Interviewer: The target is a minor capsid protein from Ligilactobacillus: MMPLVSRKLCKQSISLLKESAKKDRFGKSVTTTTGTEIKNVLVQEQTIYSGTNDNRQVTANAVAFLFDKISSPMPQLDRHSVGKKIEYHGQQWTITNLVTNYYPTNPNKVFSYEIEVL

The starting design is an 85-residue minibinder: DDDDDDLDEELRAFMQLLFRRFLRVMQRTAGASPAEKRETFREFLRFLRRLFNAAAPRMSPRQRRAFRRLLRYLERRYRRFLAAA

Modelled complex:
């Protein structure tokens, strides 16, 4: 299998995070975070500004691209993944949108995910 | 030939991904200043060129021409988007 997208382009990694909240003996919430590392990912960081000069805000995010036959492991993602977090370069990002791209001739087979984060 | 059919399917999926992402980038930047729109467009073009360069060795001449036509189309659309803003 010789994918169109080269592994040489997809040299980054992310972790899909799962958070659990528990209380300690003082009743304080303690968050435990576990992650699943996904290798061979392409991350595009892009800053998008909106608003006026006086009220400018960054609304742009990063996008992590996962490609069939390249990214490993390939997770199963859906709309319930929005709101969960990823880790990239030691920082946590919240998933704000998920785009699933399918093969044109097989609408049940995922070609790629675009994981948009803020 | 069977490998060519698989690559054609992958190329179509990849071009659809790029076209859909182009639309989202334009939508995301609709409220930005002209200068910020230009910088976002430059970043997007660099991204597209990186993807083409990475994929091009695995493409036939026909497939490269199709991909280049898409890139030129997206560039023209974005220039019109900047001019209308």
């Amino acid at each position: 299998m010789m994918p169109l997208v080269s592994r040489k382009l997809c040299k980054q990694s992310i972790s899909l995070l799962k958070e659990s909240a528990k209380k300690d003996r003082f009743g304080k919430s303690v968050t435990t975070t576990t992650g699943t590392e996904i290798k061979n990912v392409l991350v595009q960081e892009q800053t998008i500004y909106s608003g006026t000069n006086d009220n400018r805000q960054v609304t742009a995010n990063a996008v992590a691209f996962l490609f069939d036959k390249i990214s490993s492991p390939m997770p199963q993602l859906d709309r319930h993944s929005v709101g969960k977090k990823i880790e990239y370069h030691g920082q946590q990002w919240t998933i704000t949108n998920l785009v699933t791209n399918y093969y044109p001739t097989n609408p049940n087979k995922v070609f790629s995910y675009e994981i948009e984060v803020l | 030939d069977d490998d060519d059919d698989d690559l054609d399917e992958e190329l179509r999926a990849f071009m659809q991904l790029l076209f859909r992402r182009f639309l989202r980038v334009m939508q995301r930047t609709a409220g930005a200043s002209p200068a910020e729109k230009r910088e976002t467009f430059r970043e997007f073009l660099r991204f597209l060129r990186r993807l083409f360069n990475a994929a091009a060795p695995r493409m036939s001449p026909r497939q490269r021409r199709a991909f280049r036509r898409l890139l030129r189309y997206l560039e023209r659309r974005y220039r019109r988007f900047l001019a209308a803003a």

How does it sit?

Designer: Two helices make the interface. On helix 1, F14 and L17 cover hydrophobic target residues including F65, F67 and F111, while R24 and R28 pair with target E114 and E116. Helix 2 runs from target R56 past Q44 to L4. All structures and effects here come from a prediction model, with no binding measured.

Interviewer: The start is our first parent. Which way would F47K+M59Q move binding?

Designer: F47 rests against target L42, Q44 and F65, and loop residue M59 against target L4. Predicted binding falls sharply, and no reliable pose emerges. Making both hydrophobic contacts polar probably costs too much.

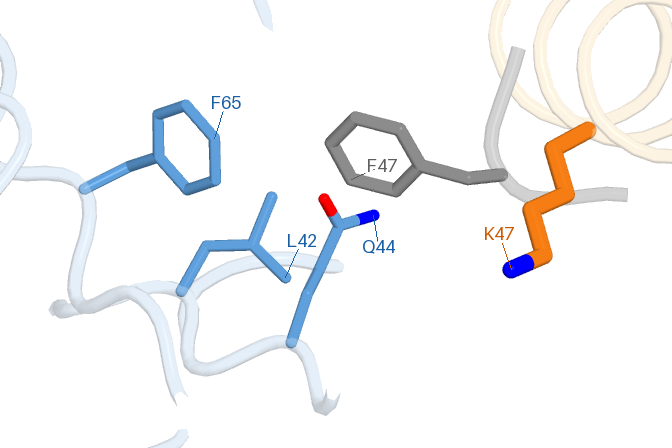
F47K by target L42, Q44 and F65, with the old side chain gray, the new orange and target residues blue. Each close-up shows one of several predicted models, with close polar atoms joined by dashes; the description keeps to bonds found in a majority of the models.

Interviewer: Is L11Q+T29R likely to make the binder stickier?

Designer: On helix 1, L11 touches target L4, while T29 has no lasting contact. Much less sticky, the model predicts, and the pose is uncertain. Lost hydrophobic cover for target L4 may contribute.

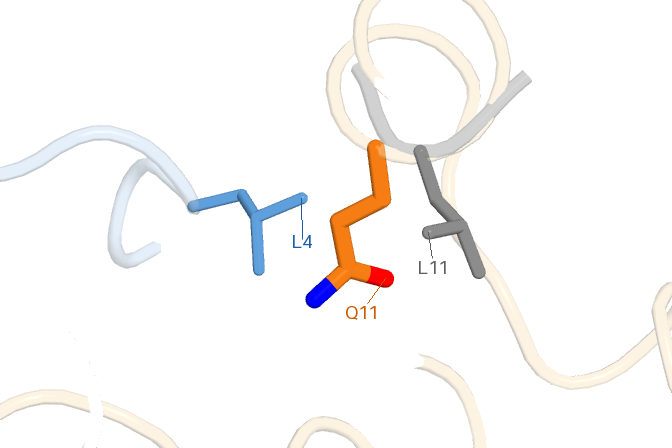
L11Q beside target L4.

Interviewer: Would E9I+A54H disrupt binding?

Designer: E9 lies along target Y103, P104 and T105, hydrogen-bonding to the last; A54 touches target L9. No, predicted binding improves, making this the parent. I9 still touches target T105, while H54 hydrogen-bonds to target S6 and meets K8 and L9. Histidine's reach may outweigh the lost bonds.

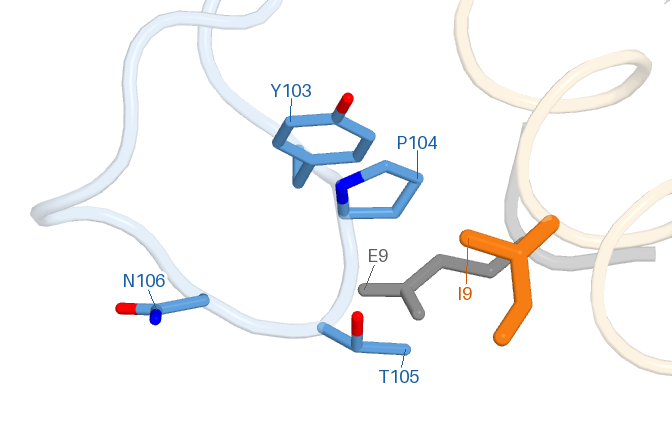
E9I near target Y103, P104 and T105.

Interviewer: F47L+L51V would impair recognition. True?

Designer: These helix 2 residues cover target L42, Q44, F65 and L9. Not true; predicted recognition improves, and both substitutions carry forward. L47 keeps target Q44 and F65, V51 grazes target L9, and binder R50 gains a hydrogen bond to target V43's backbone. Smaller hydrophobic residues may let the helix settle better.

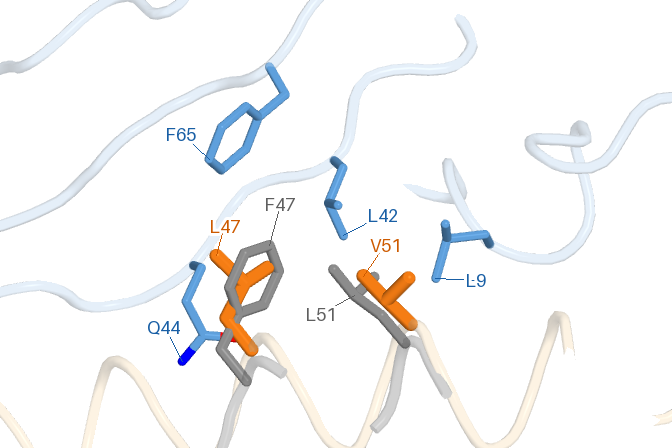
F47L+L51V among target L9, L42, Q44 and F65.

Interviewer: With R24N+E36Q, would the binder hold more firmly?

Designer: R24 and E36 form salt bridges with target E114 and R56, respectively. Less firmly, by prediction. N24 loses steady contact, and Q36 stays on target Y49 with a hydrogen bond to R56. Neutral amides seem poor replacements for the charges.

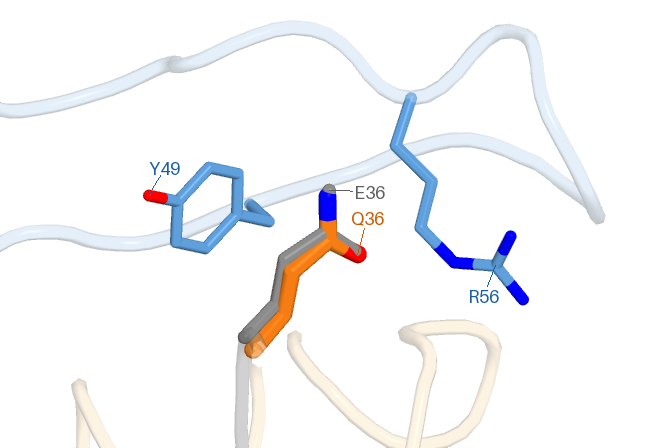
E36Q with target Y49 and R56.

Interviewer: Where would E36W+R46L take binding?

Designer: E36 meets target Y49 and R56; R46 only brushes target Q44 and E45. Far downward in the model. W36 lies against target Y49, T52 and R56, but the salt bridge goes, as does binder E39's bond to target Y49. Added bulk apparently cannot compensate.

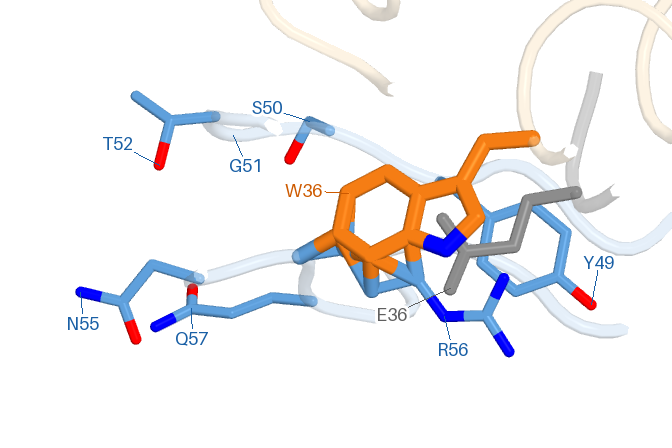
E36W amid target Y49, T52 and R56.

Interviewer: Is G31Y+E36Y likely to be stickier?

Designer: Loop residue G31 skims target G51, N53 and R56, near E36's salt bridge. Far less sticky is the prediction. Y31 finds no stable partner, and Y36 meets target I48. Losing the charge pair is again a plausible cause, as is losing glycine's flexibility.

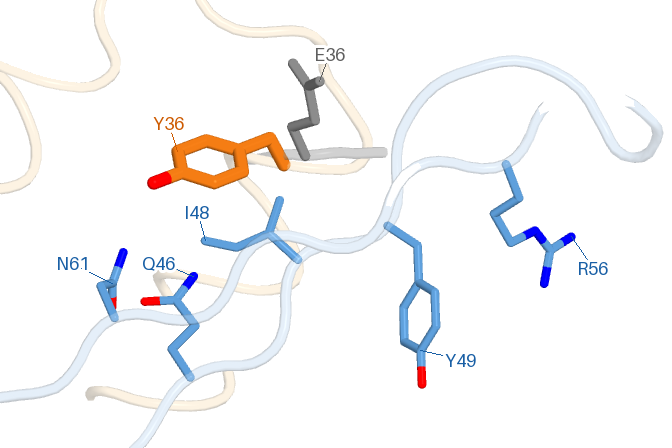
E36Y near target I48, Y49 and R56.

Interviewer: Would F14A+L47M disrupt binding?

Designer: F14 nestles among target V5, F67 and F111; L47 meets target Q44 and F65. Yes, the predicted disruption is severe, with no dependable pose. Removing the ring probably leaves a cavity, though methionine may share the blame.

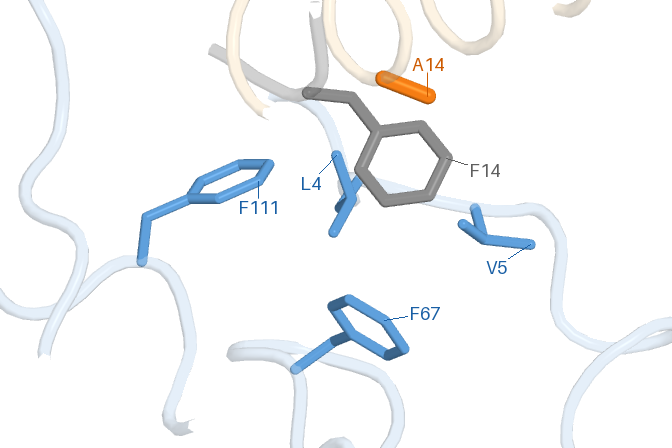
F14A with target L4, V5, F67 and F111.

Interviewer: D3T+R50E would impair recognition. True?

Designer: D3 touches target M1, and R50 hydrogen-bonds to target Q44 and the V43 backbone. True, predicted recognition declines. T3 keeps its contact, but E50 trades those bonds for contact with target L9, probably because glutamate cannot donate hydrogen bonds as arginine does.

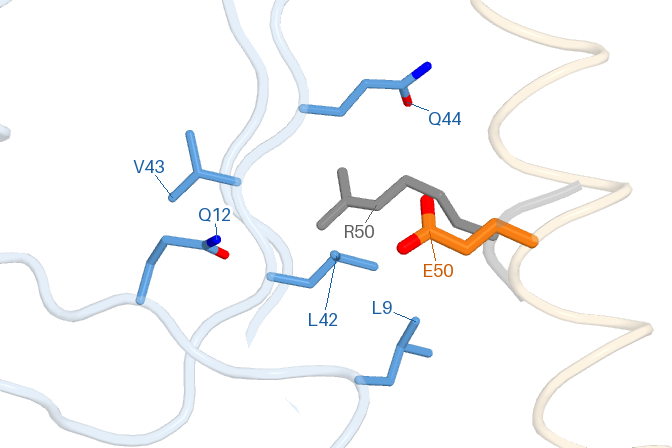
R50E near target L9, V43 and Q44.

Interviewer: Would D3E+R28Q give a firmer hold?

Designer: D3 sits on target M1; R28 meets target I48, hydrogen-bonds to T59 and pairs with E116. No, a much weaker hold is expected. E3 disengages, and Q28 keeps target I48 and a hydrogen bond to E116. Binder R24 switches from target E114 to E116, suggesting a disturbed charge network.

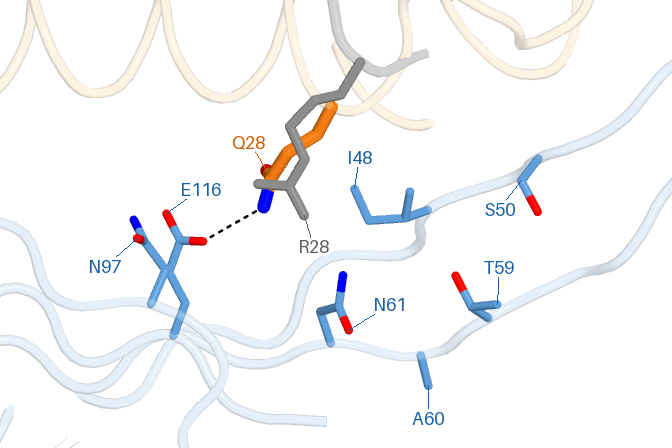
R28Q among target I48, T59 and E116.

Interviewer: In what direction would R12W+F44W move binding?

Designer: R12 lightly touches target P104 and T105, as F44 does target Q46. Downward, the model says. W12 makes no steady contact and W44 remains marginal, so the contacts do not explain the drop.

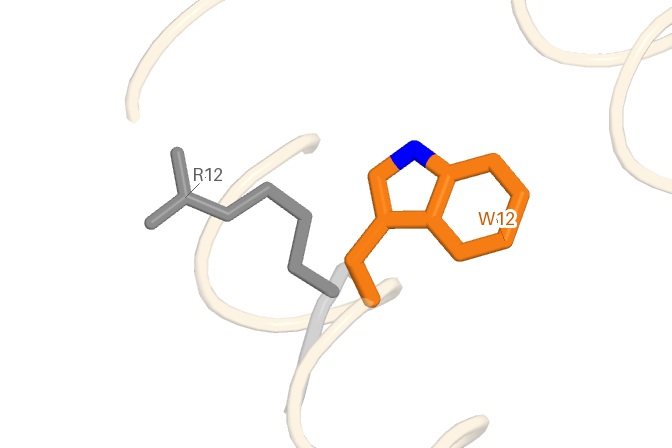
R12W, with the old binder laid onto the new pose and no target residue close enough to draw.

Interviewer: Might E10V+F44L make it stickier?

Designer: E10 touches target P3 and hydrogen-bonds to the L4 backbone; F44 grazes target Q46. It is predicted to be much less sticky. Neither replacement holds contact, the pose shifts, and binder D3 and L7 release the target's N-terminus. E10 may anchor that end.

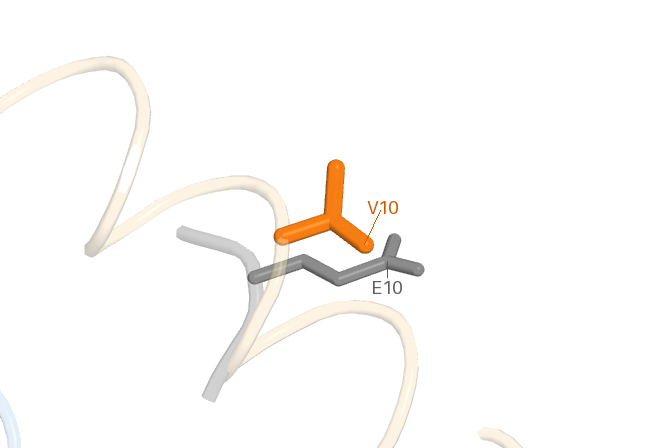
E10V, with the old binder overlaid on the new pose and no target residue near enough to show.

Interviewer: Would I9V+R24Y disrupt binding?

Designer: I9 touches target T105; R24 meets target V99 and E114. Yes, modelled binding weakens. V9 only skims its target loop, while Y24 hydrogen-bonds to target N97 and E116. Those bonds may not repay the lost salt bridge.

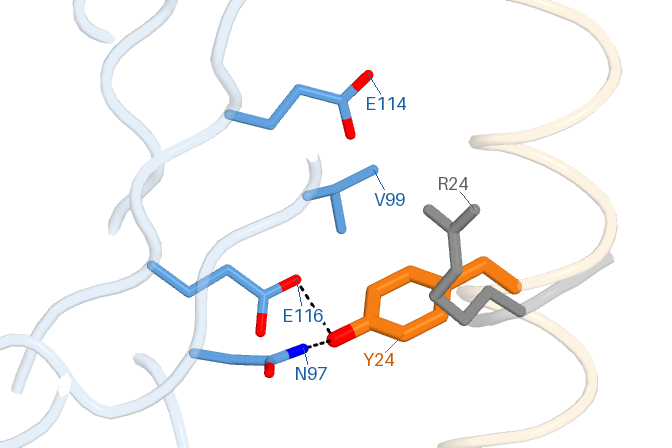
R24Y with target N97, V99, E114 and E116.

Interviewer: G31E+L47V would impair recognition. True?

Designer: G31 brushes the target loop around N53; L47 contacts target Q44 and F65. True, and badly in the prediction, which yields no trustworthy pose. Valine may be too short and helix-unfriendly, or the binder's loop may need glycine.

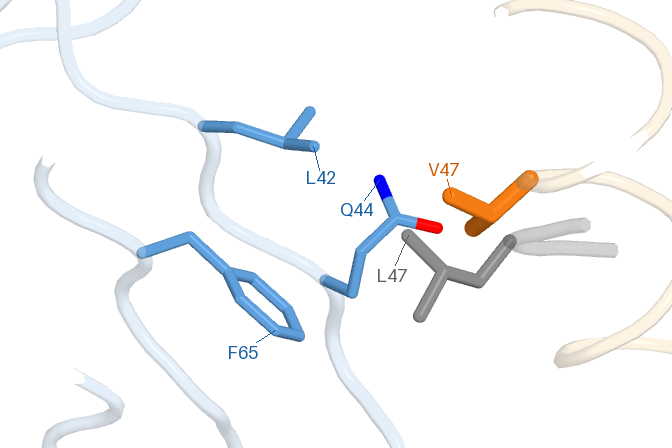
L47V beside target L42, Q44 and F65.

Interviewer: With E39R+T40A, would it grip more firmly?

Designer: E39 hydrogen-bonds to target Y49, and T40 to target Q46 and T47. No, the computed grip loosens. R39 just reaches target T47, and A40 has no lasting contact. This target strand seems to reward the original polar partners.

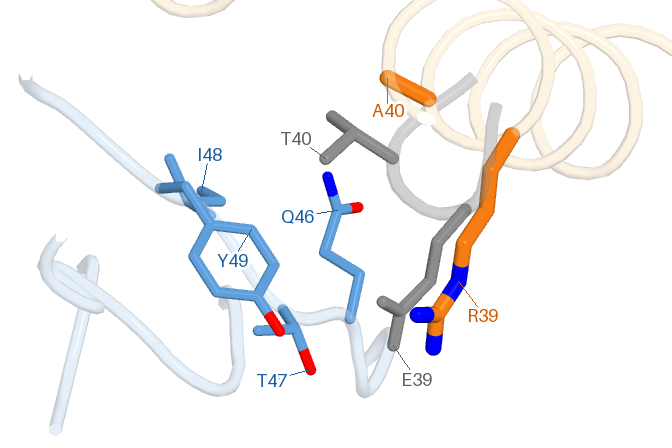
E39R+T40A along target Q46, T47, I48 and Y49.

Interviewer: Which way would A13M+A32S send binding?

Designer: A13 fits against target P104 and F111; loop residue A32 grazes target Y49 and R56. Downward, by prediction. M13 adds target Y103, and S32 bonds to target Y49's backbone, but binder I9, F14 and E39 each lose a contact. Crowding is a possible reason.

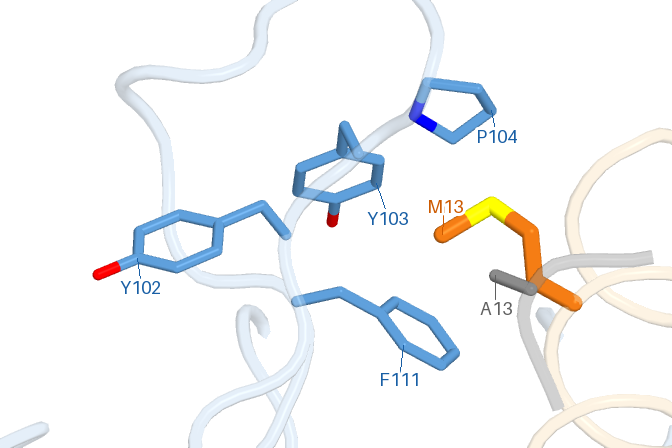
A13M near target Y103, P104 and F111.

Interviewer: Is D6E+A55Q likely to be stickier?

Designer: D6, early in helix 1, has no steady partner; A55, late in helix 2, touches target L4. Yes, it is predicted to be stickier and becomes the parent. E6 reaches target M1 and forms a salt bridge with K69. Q55 hydrogen-bonds to the target backbone at L4 and S6 and lies against V5 and L9. Extra length plausibly helps at either position.

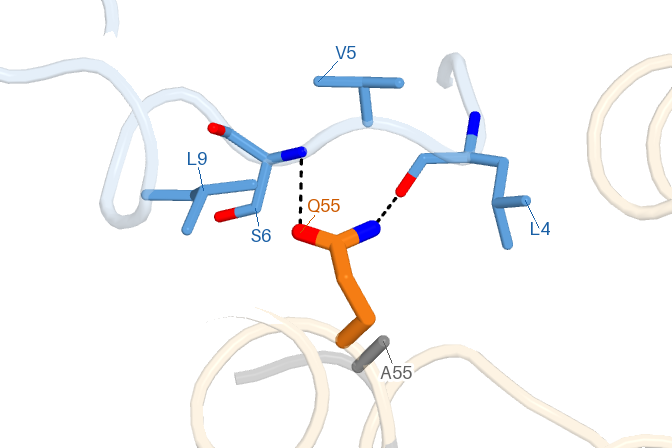
A55Q with target L4, V5, S6 and L9.

Interviewer: Would D5A+L17A disrupt binding?

Designer: D5 makes no regular contact, whereas L17 sits among target F65, N101, F111 and E114. Yes, predicted binding drops steeply, leaving no credible pose. Losing the central leucine is the likelier cause, though it is not isolated.

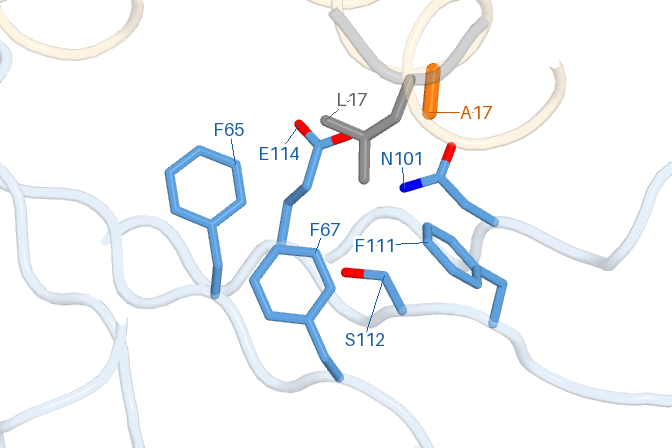
L17A laid onto the earlier design's pose, near target F65, N101, F111 and E114.

Interviewer: Which design comes out best?

Designer: The one carrying E9I+A54H, F47L+L51V and D6E+A55Q, with a confident modelled interface and much better predicted binding than the start: DDDDDELDIELRAFMQLLFRRFLRVMQRTAGASPAEKRETFREFLRLLRRVFNHQAPRMSPRQRRAFRRLLRYLERRYRRFLAAA

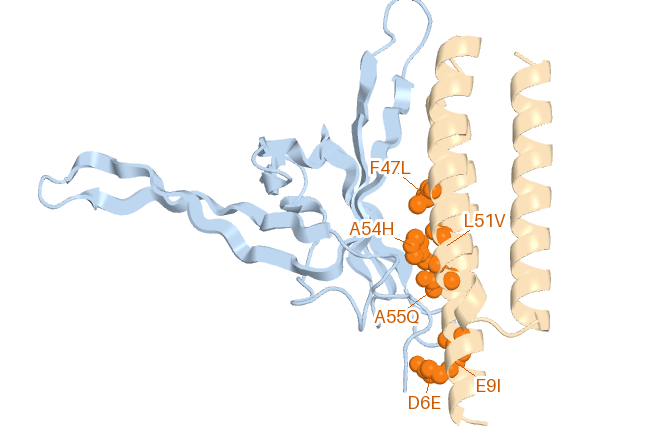
The final complex, with the target pale blue, the binder pale orange and side chains that differ from the start as orange spheres.

Interviewer: What does this target want from a binder?

Designer: The substitutions come in pairs, so individual roles are inferences. The predictions favor a hydrophobic center, with binder F14, L17 and L47 over target F65, F67 and F111, a small residue at binder position 13, and binder L11 on target L4.

Around it, they favor matched charges: binder R24 and R28 for target E114 and E116, binder E36 for target R56, and binder E6 and E10 for target K69. They also favor hydrogen bonds from binder E39 to target Y49, and from binder T40, R50 and Q55 to the target's backbone.

They disfavor cutting the central hydrophobic residues down to alanine, putting a charge among them, or trading salt bridges for amides or aromatic rings, even when the replacement makes new contacts.